# Changing an antibody against YfcL, trial by trial

The target is the YfcL protein from Alteromonadaceae: MMMNFEQYCAAIEAAFDATVEQGSDDELFMAGYLHGHFSLVVARCELDASLTITALQSAMQESLQQAFEKGELDGDDQQQVQRFWLGLQPA

The starting antibody Fv, each chain numbered sequentially: VH: QVQLQESGPGLVKPSETLSLTCTVSGGSIRGFSWSWVRQPPGKGLEWIGYISFGGTTDYNPSLKSRLTISVDMSKSQFSLTLSSATAADTAVYYCARGLVPFIPHGLAYWGQGTLVTVSS VL: DIVMTQSPLSLPVTPGEPASISCRSSQSLLVSFGLNLLAWYLQKPGQSPQLLIYLGFKRASGVPDRFSGSGSGTDFTLKISRVEAEDVGVYYCMQSLQAPFTFGQGTRLEIK

Backbone model:
């Protein structure tokens, strides 16, 4: 069952919305942090006309790694954010 | 749909405290940043400040010494107080929500605005 | 503070014709991925502002595709390909790179 880029982005947005309504305070922080990065990555994919799930996922990892290298989050928070992102992915 | 509604006194005496509340309905107050913006009659828009989830605030420096923004999760409300009001504080006050929680790309949802007049 | 300067401040247009509004910032609004923290709002008469464009180019939900944003760094443009009567109002650009977030002075678009 293959999703297109638009369907994938909608599923990720729905997962962010669910976290806002149902998540713990820690999950809200992780979702908010990820949502910010996701919004920039989606916009970049749109500018580049690189509208594939693979391009988005690669850019997302690059975005997170650059932020981690700047020291925005400690090591535990980095791991939690990464796990949370993987958990948001559609099946 | 998330809806925002400003409320509070329309008339404030000089030197008194201007107090406004924004009530959020049709969506969660959690997980977003919430802004106040004002517009003096016939003039442009001025950003006042915001409060994020977790209570972090950022204020326009021109108002910071007089300004408090706070959130009440149980009432789905956030509030503005501006002490020592002067005629220069006369404006339509808007509350607004950002598009995403931590990056302020733009203010996607706005209340209808409430006029506050500071006058004797 | 980042100063936002709009031009023109008054823009009379004939319905069906294009319109263009300029916004300049006193410093670069560029962030990661070549994106800019620059938004455009329309305030129709008697209404609250509404978000039109964010990240310098991206249309907000429900905004017609006759609206487009362009530019990068310090120079930005909002274009309306064919002005309609419902487009009248005051247009504001806003930077959200750093607090205090600041608006341009506004551009009043009117039907002549």
């Amino acid at each position: 069952m293959m999703m297109n880029f638009e369907q994938y982005c909608a599923a990720i947005e729905a997962a962010f919305d669910a976290t806002v309504e149902q998540g713990s305070d820690d999950e809200l922080f992780m979702a908010g942090y990820l949502h910010g990065h996701f919004s920039l990555v989606v916009a970049r994919c749109e500018l580049d006309a690189s509208l594939t799930i693979t391009a988005l996922q690669s850019a997302m990892q690059e975005s997170l790694q650059q932020a981690f290298e700047k020291g925005e989050l400690d090591g535990d928070d980095q791991q939690q954010v990464q796990r949370f992102w993987l958990g948001l992915q559609p099946a | 749909q998330v809806q925002l509604q400003e409320s509070g006194p329309g008339l404030v005496k000089p030197s008194e405290t201007l107090s406004l509340t924004c009530t959020v309905s049709g969506g969660s107050i959690r997980g977003f940043s919430w802004s106040w913006v004002r517009q003096p009659p016939g003039k442009g828009l001025e950003w006042i400040g915001y409060i994020s989830f977790g209570g972090t605030t950022d204020y326009n420096p021109s108002l910071k010494s007089r300004l408090t923004i706070s959130v009440d999760m149980s009432k789905s409300q956030f509030s503005l107080t501006l002490s020592s009001a002067t005629a220069a504080d006369t404006a339509v006050y808007y509350c607004a929500r950002g598009l995403v929680p931590f990056i302020p790309h733009g203010l996607a949802y706005w209340g209808q605005g409430t006029l506050v007049t500071v006058s004797s | 503070d980042i100063v936002m300067t709009q031009s023109p401040l008054s823009l009379p247009v004939t319905p069906g014709e294009p319109a263009s509004i300029s916004c300049r910032s006193s410093q670069s609004l560029l962030v990661s991925f070549g994106l800019n923290l620059l938004a455009w709002y329309l305030q129709k008469p008697g209404q609250s502002p509404q978000l039109l464009i964010y990240l310098g180019f991206k249309r907000a939900s429900g905004v017609p595709d006759r609206f487009s944003g362009s530019g990068s760094g310090t120079d930005f443009t909002l274009k309306i390909s064919r002005v309609e009567a419902e487009d009248v109002g005051v247009y504001y650009c806003m930077q959200s790179l750093q607090a205090p977030f600041t608006f341009g002075q506004g551009t009043r678009l009117e039907i002549k």

Every structure and binding effect here is predicted by computation, not measured.

## Trial 1: light lysine 58 to histidine

Does this change leave affinity intact?

Result: No, predicted affinity drops sharply. This CDR-L2 lysine forms a salt bridge with target Glu46. Histidine, shorter and mostly uncharged, probably cannot replace it, and no reliable pose emerges.

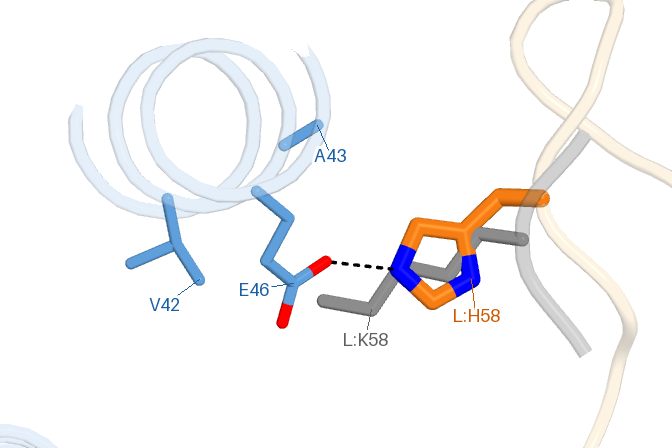
Light lysine 58 (gray) to histidine (orange), with target Val42, Ala43 and Glu46 (blue). The close-ups each come from a single predicted structure, whose polar contacts are dashed; the description keeps to bonds found in a majority of the models.

## Trial 2: heavy valine 100 to threonine, light phenylalanine 57 to serine

How does this pair change binding?

Result: It severely erodes predicted binding. Heavy Val100 in CDR-H3 rests against target His35, and light Phe57 in CDR-L2 covers target Ala43 and Leu47. Polar replacements may weaken both contacts, though the new complex is uncertain.

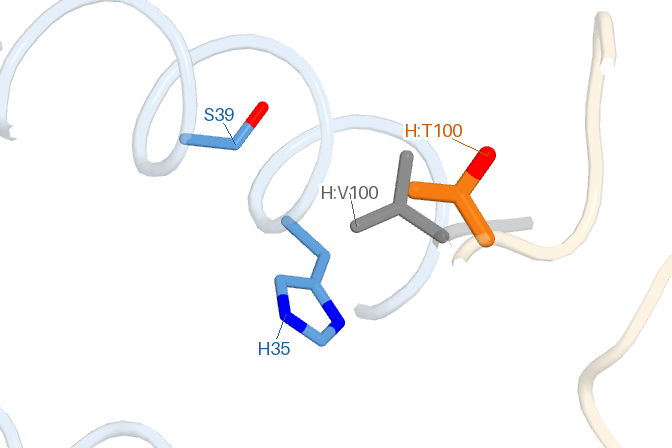
Heavy valine 100 to threonine, overlaid near target His35 and Ser39.

## Trial 3: light glycine 34 to leucine, light phenylalanine 57 to methionine

Do these changes help or harm?

Result: They harm predicted binding badly, leaving the pose unresolved. Light Gly34 in CDR-L1 only grazes target Arg44. Leucine may crowd that loop, while methionine removes the flat ring over target Ala43 and Leu47.

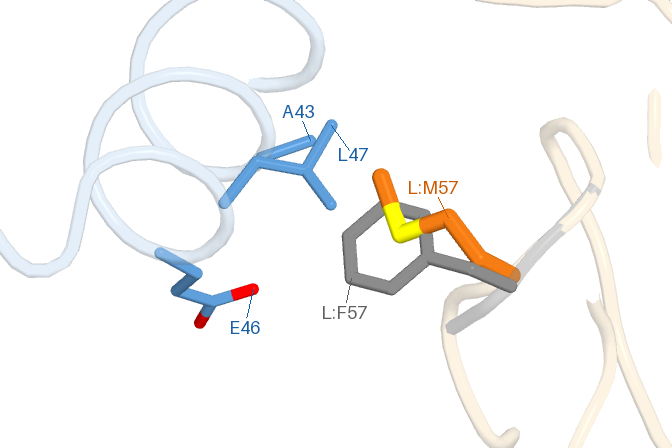
Light phenylalanine 57 to methionine, overlaid near target Ala43, Glu46 and Leu47.

## Trial 4: light phenylalanine 57 to tryptophan

Does the larger ring hurt binding?

Result: Yes, it hurts predicted binding. Tryptophan keeps target Ala43 and Leu47 and reaches Glu46, but heavy Ile103 loses target Leu40. Extra bulk here may disturb the fit elsewhere.

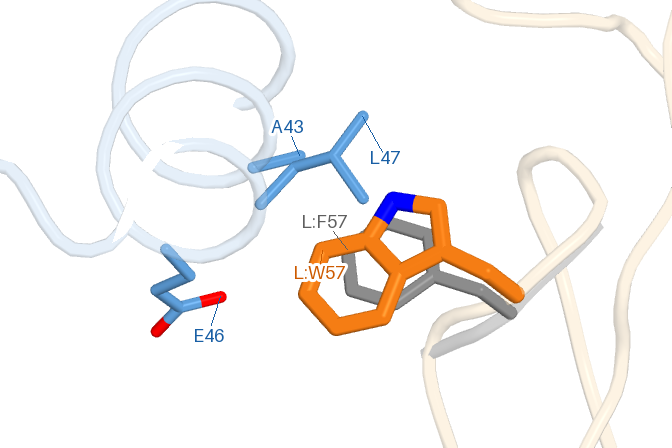
Light phenylalanine 57 to tryptophan, with target Ala43, Glu46 and Leu47.

## Trial 5: heavy arginine 30 to lysine; light phenylalanine 33 to leucine, glycine 34 to tyrosine, leucine 35 to valine

Is this set expected to increase affinity?

Result: No, a large decrease is expected. Heavy Arg30 in CDR-H1 bonds to target Asp25 and the Gly23 backbone. In CDR-L1, Phe33 meets target Val41, Arg44 and Ser63, and Leu35 meets target Leu40 and Ala43. No dependable pose shows which change matters.

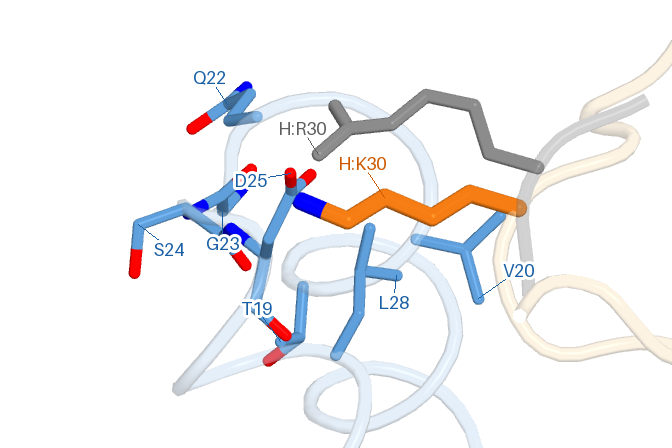
Heavy arginine 30 to lysine, overlaid near target Gly23, Asp25 and Leu28.

## Trial 6: heavy serine 28 to lysine, light leucine 55 to serine

Is this pair likely to harm binding?

Result: Yes, it is predicted to be very harmful. Heavy Ser28 in CDR-H1 merely brushes target Val20, while light Leu55 in CDR-L2 lies against target Leu40. Losing that hydrophobic contact could matter, but the pose is unclear.

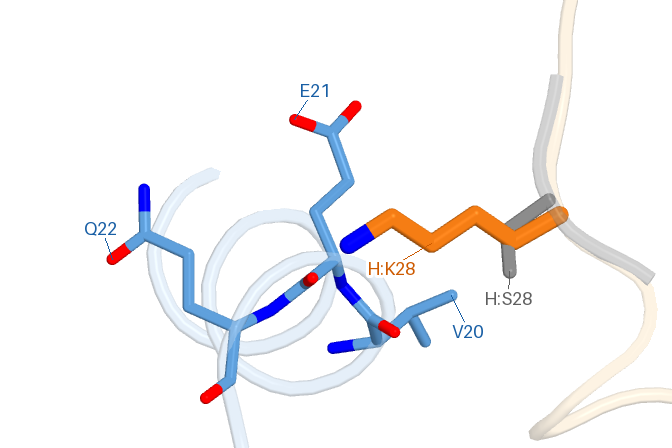
Heavy serine 28 to lysine, overlaid near target Val20, Glu21 and Gln22.

## Trial 7: heavy phenylalanine 53 to leucine, proline 101 to glutamate; light leucine 35 to glutamine, phenylalanine 57 to isoleucine

Does affinity survive these changes?

Result: No, predicted affinity plunges, with no trustworthy pose. Heavy Phe53 in CDR-H2 contacts target Leu28, and heavy Pro101 in CDR-H3 contacts target Gly32 and His35. Both light residues meet target Ala43. Glutamate and glutamine may bury polar groups unfavorably.

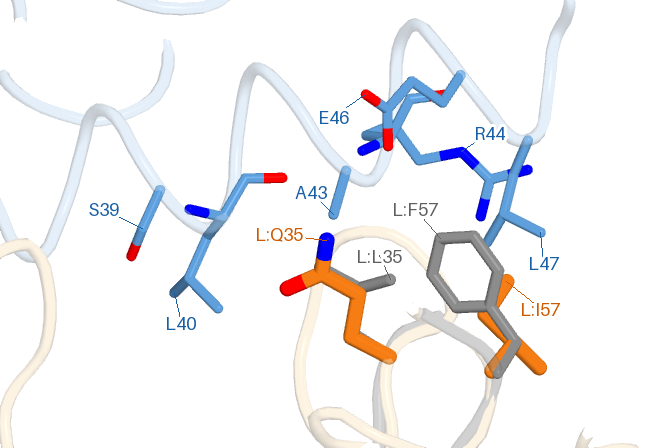
Light leucine 35 to glutamine and phenylalanine 57 to isoleucine, overlaid near target Leu40, Ala43 and Leu47.

## Trial 8: heavy serine 28 to arginine, proline 101 to alanine; light glycine 34 to alanine, leucine 35 to alanine

What does this set do to binding?

Result: It greatly erodes predicted binding. The complex is uncertain, but alanine at heavy 101 and light 35 probably leaves gaps beside target His35 and Leu40.

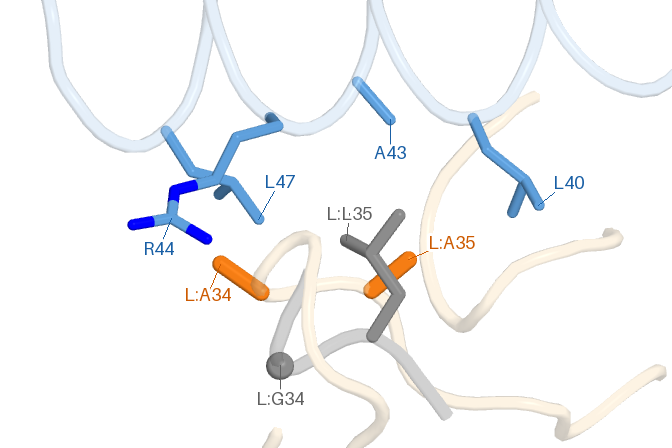
Light leucine 35 and glycine 34 to alanine, with target Leu40, Ala43 and Arg44.

## Trial 9: light leucine 35 to isoleucine

Does this change help or harm?

Result: It helps predicted binding, replacing the starting design as the current lead. Isoleucine branches closer to the backbone but keeps target Leu40 and Ala43.

The benefit may come from CDR-H3 resettling. Heavy Pro101 and Phe102 both gain target Val20, and the proline's backbone hydrogen-bonds to target His35. In exchange, the proline leaves target Gly32, and the phenylalanine leaves target Phe29 and Tyr33.

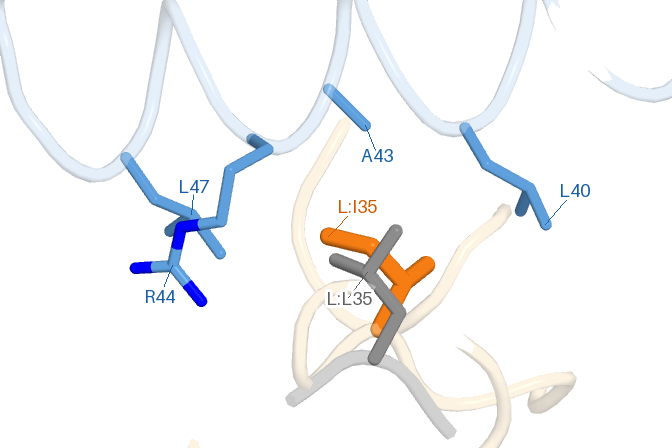
Light leucine 35 to isoleucine, with target Leu40 and Ala43.

## Trial 10: light isoleucine 35 to tryptophan

Does tryptophan here hurt binding?

Result: Yes, predicted binding suffers badly, and no convincing pose remains. The double ring probably overfills the space isoleucine occupies against target Leu40 and Ala43.

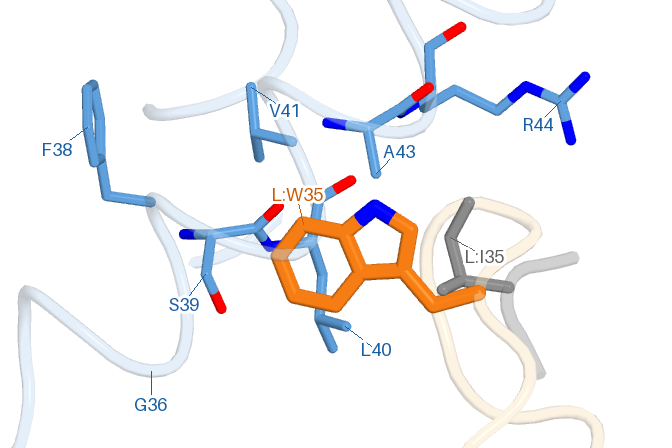
Light isoleucine 35 to tryptophan, overlaid near target Leu40 and Ala43.

## Trial 11: heavy isoleucine 103 to arginine

Is this change expected to raise affinity?

Result: No, a decrease is expected. This CDR-H3 position trades target His35 for Gly36. Arginine finds no salt bridge, so its charge may be costly to accommodate.

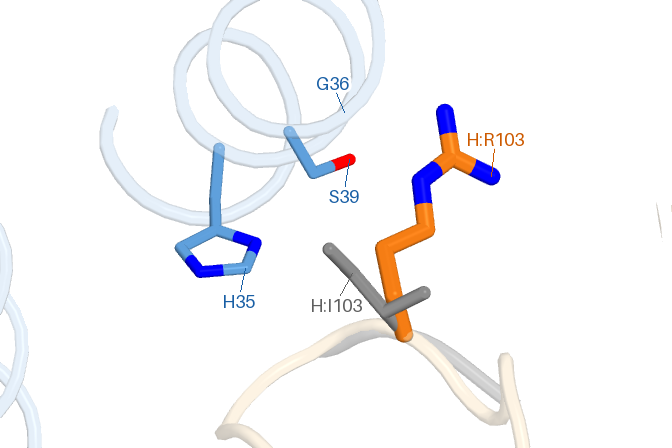
Heavy isoleucine 103 to arginine, with target His35, Gly36 and Ser39.

## Trial 12: heavy aspartate 58 to tyrosine, light phenylalanine 33 to tryptophan

Is this pair likely to be harmful?

Result: No, it is predicted to be beneficial, and both changes join the current lead. Light Trp33 keeps the contacts with target Val41, Arg44, Ala59 and Ser63, adds Glu62, and hydrogen-bonds to Ser63, which phenylalanine's ring cannot. Light Gly34 gains a backbone hydrogen bond to target Arg44. Heavy 58 in CDR-H2 makes no consistent contact before or after.

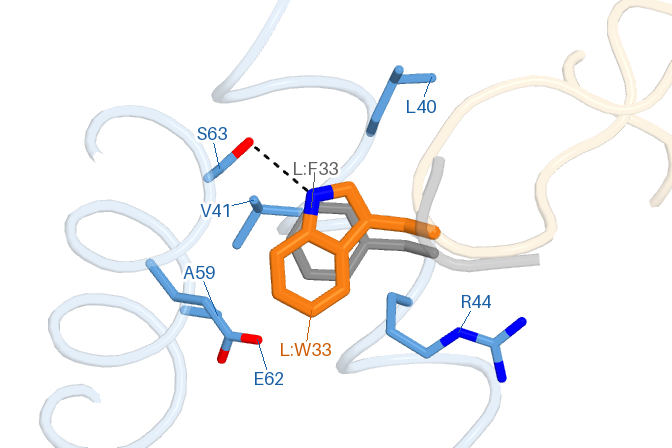
Light phenylalanine 33 to tryptophan, with target Arg44, Glu62 and Ser63.

## Trial 13: light tryptophan 33 to phenylalanine

Does this reversal leave affinity intact?

Result: No, predicted affinity drops. Contacts with target Ala59 and Glu62 disappear, along with both new hydrogen bonds. Because heavy Tyr58 stays, this trial isolates a contribution from the tryptophan.

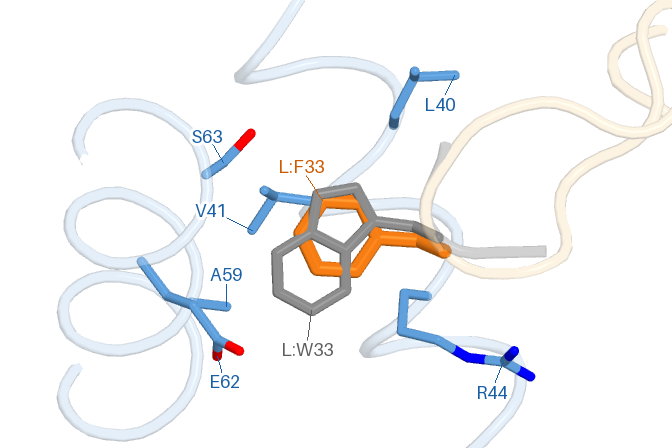
Light tryptophan 33 to phenylalanine, with target Ala59, Glu62 and Ser63.

## Trial 14: heavy glycine 54 to phenylalanine, glycine 55 to arginine, leucine 99 to aspartate; light serine 32 to aspartate

How does this set change binding?

Result: It boosts predicted binding, and all four enter the current lead. Heavy Phe54 in CDR-H2 reaches hydrophobic target Leu28 and Phe29, where glycine had no lasting contact. Heavy 55 and 99 remain unengaged, while light 32 still skims target Leu40 and now Lys70. The new ring is a plausible cause, but is not tested alone.

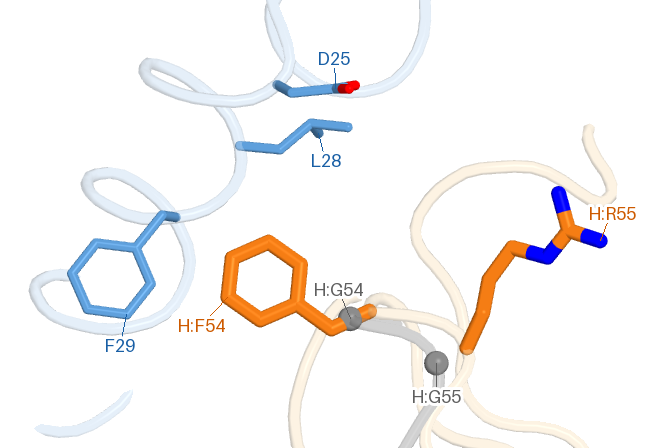
Heavy glycine 54 to phenylalanine and glycine 55 to arginine, with target Asp25, Leu28 and Phe29.

## Trial 15: heavy arginine 30 to methionine, glycine 31 to leucine; light tryptophan 33 to serine, phenylalanine 57 to tryptophan

Do these changes help or harm?

Result: They harm predicted binding severely, leaving the pose in doubt. Methionine cannot keep the salt bridge to target Asp25, and serine is probably too small to span target Val41 and Ser63.

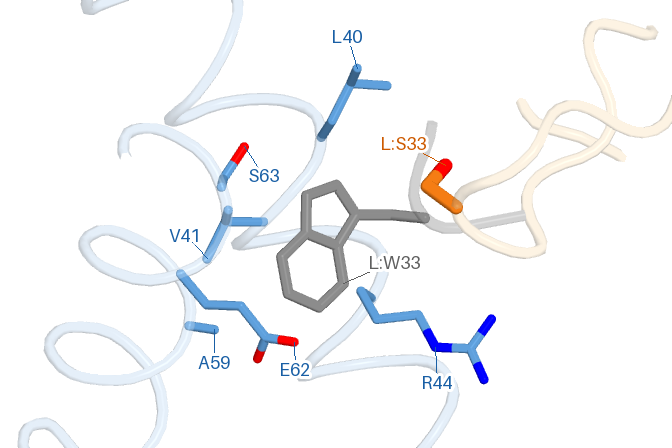
Light tryptophan 33 to serine, with target Val41, Arg44 and Ser63.

## Trial 16: heavy valine 100 to histidine

Does histidine here hurt binding?

Result: No, predicted binding is essentially unchanged. Either side chain sits against target His35, and the current lead keeps valine.

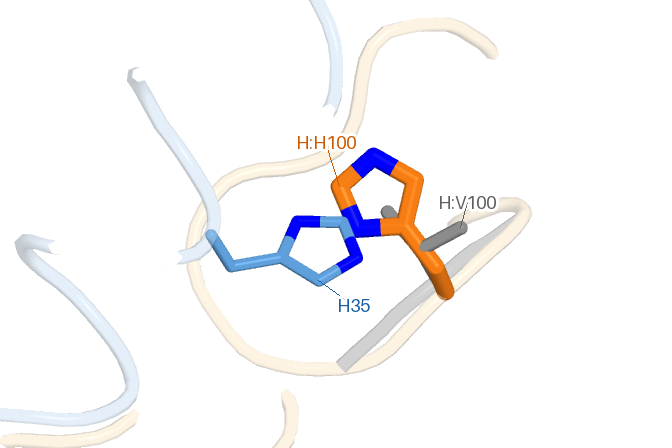
Heavy valine 100 to histidine, with target His35.

## Trial 17: heavy arginine 30 to tyrosine, glycine 31 to leucine, phenylalanine 102 to isoleucine; light isoleucine 35 to phenylalanine

Is this set expected to increase affinity?

Result: No, a large decrease is expected. The antibody shifts, and heavy Tyr30, heavy Leu31 and light Phe35 find new packing. That apparently cannot offset losing the salt bridge to target Asp25 and heavy Phe102's seat among target Phe16, Val20, Ala31, Gly32 and His35. Heavy Ile102 meets target Tyr33 and Gly36 instead.

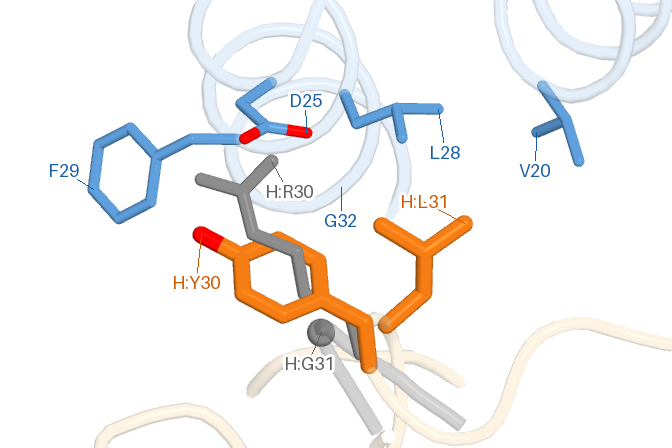
Heavy arginine 30 to tyrosine and glycine 31 to leucine, overlaid near target Val20, Asp25 and Leu28.

## Trial 18: heavy arginine 30 to lysine, phenylalanine 102 to methionine; light leucine 55 to phenylalanine, phenylalanine 57 to tyrosine

Is this set likely to harm binding?

Result: Yes, substantial harm is predicted. Heavy Lys30 keeps the salt bridge but loses hydrogen bonds to the target backbone at Val20 and Gly23. Heavy Met102 trades the ring's contacts for target Tyr33. These losses seem to outweigh closer packing by light Phe55 and light Tyr57's hydrogen bonds to target Ala43 and Glu46.

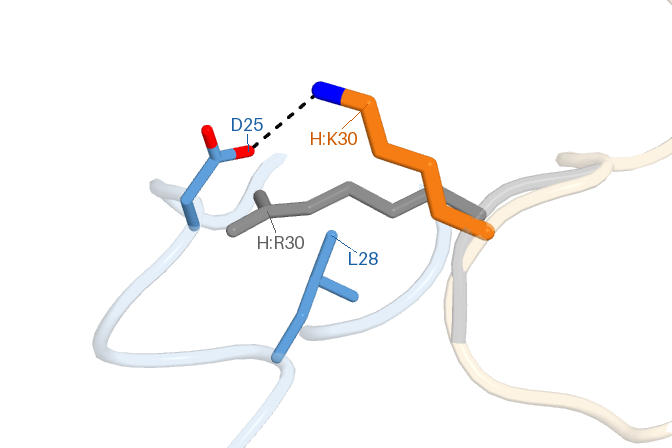
Heavy arginine 30 to lysine, overlaid near target Asp25 and Leu28.

## What YfcL wants from a binder

The best design combines trials 9, 12 and 14 and is predicted to bind far better than the start: VH: QVQLQESGPGLVKPSETLSLTCTVSGGSIRGFSWSWVRQPPGKGLEWIGYISFFRTTYYNPSLKSRLTISVDMSKSQFSLTLSSATAADTAVYYCARGDVPFIPHGLAYWGQGTLVTVSS VL: DIVMTQSPLSLPVTPGEPASISCRSSQSLLVDWGINLLAWYLQKPGQSPQLLIYLGFKRASGVPDRFSGSGSGTDFTLKISRVEAEDVGVYYCMQSLQAPFTFGQGTRLEIK

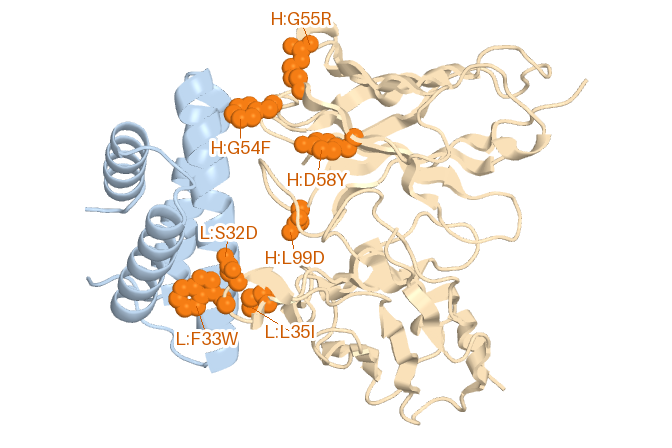
The final complex, with the target pale blue, the binder pale orange and changed side chains as orange spheres.

The predictions favor two positive anchors: heavy Arg30 for target Asp25 and the nearby backbone, and light Lys58 for target Glu46. They also favor fitted hydrophobic side chains, most clearly light Trp33 against target Val41, Arg44 and Ser63, and compact light Ile35 against target Leu40 and Ala43. Phenylalanine suits light 57 and, judging only from combined changes, heavy 54 and 102.

They argue against tryptophan at light 35 or 57, arginine at heavy 103, and sets of changes that shrink hydrophobic contacts or make them polar. Extra contacts seem to pay only when the anchors and surrounding fit survive.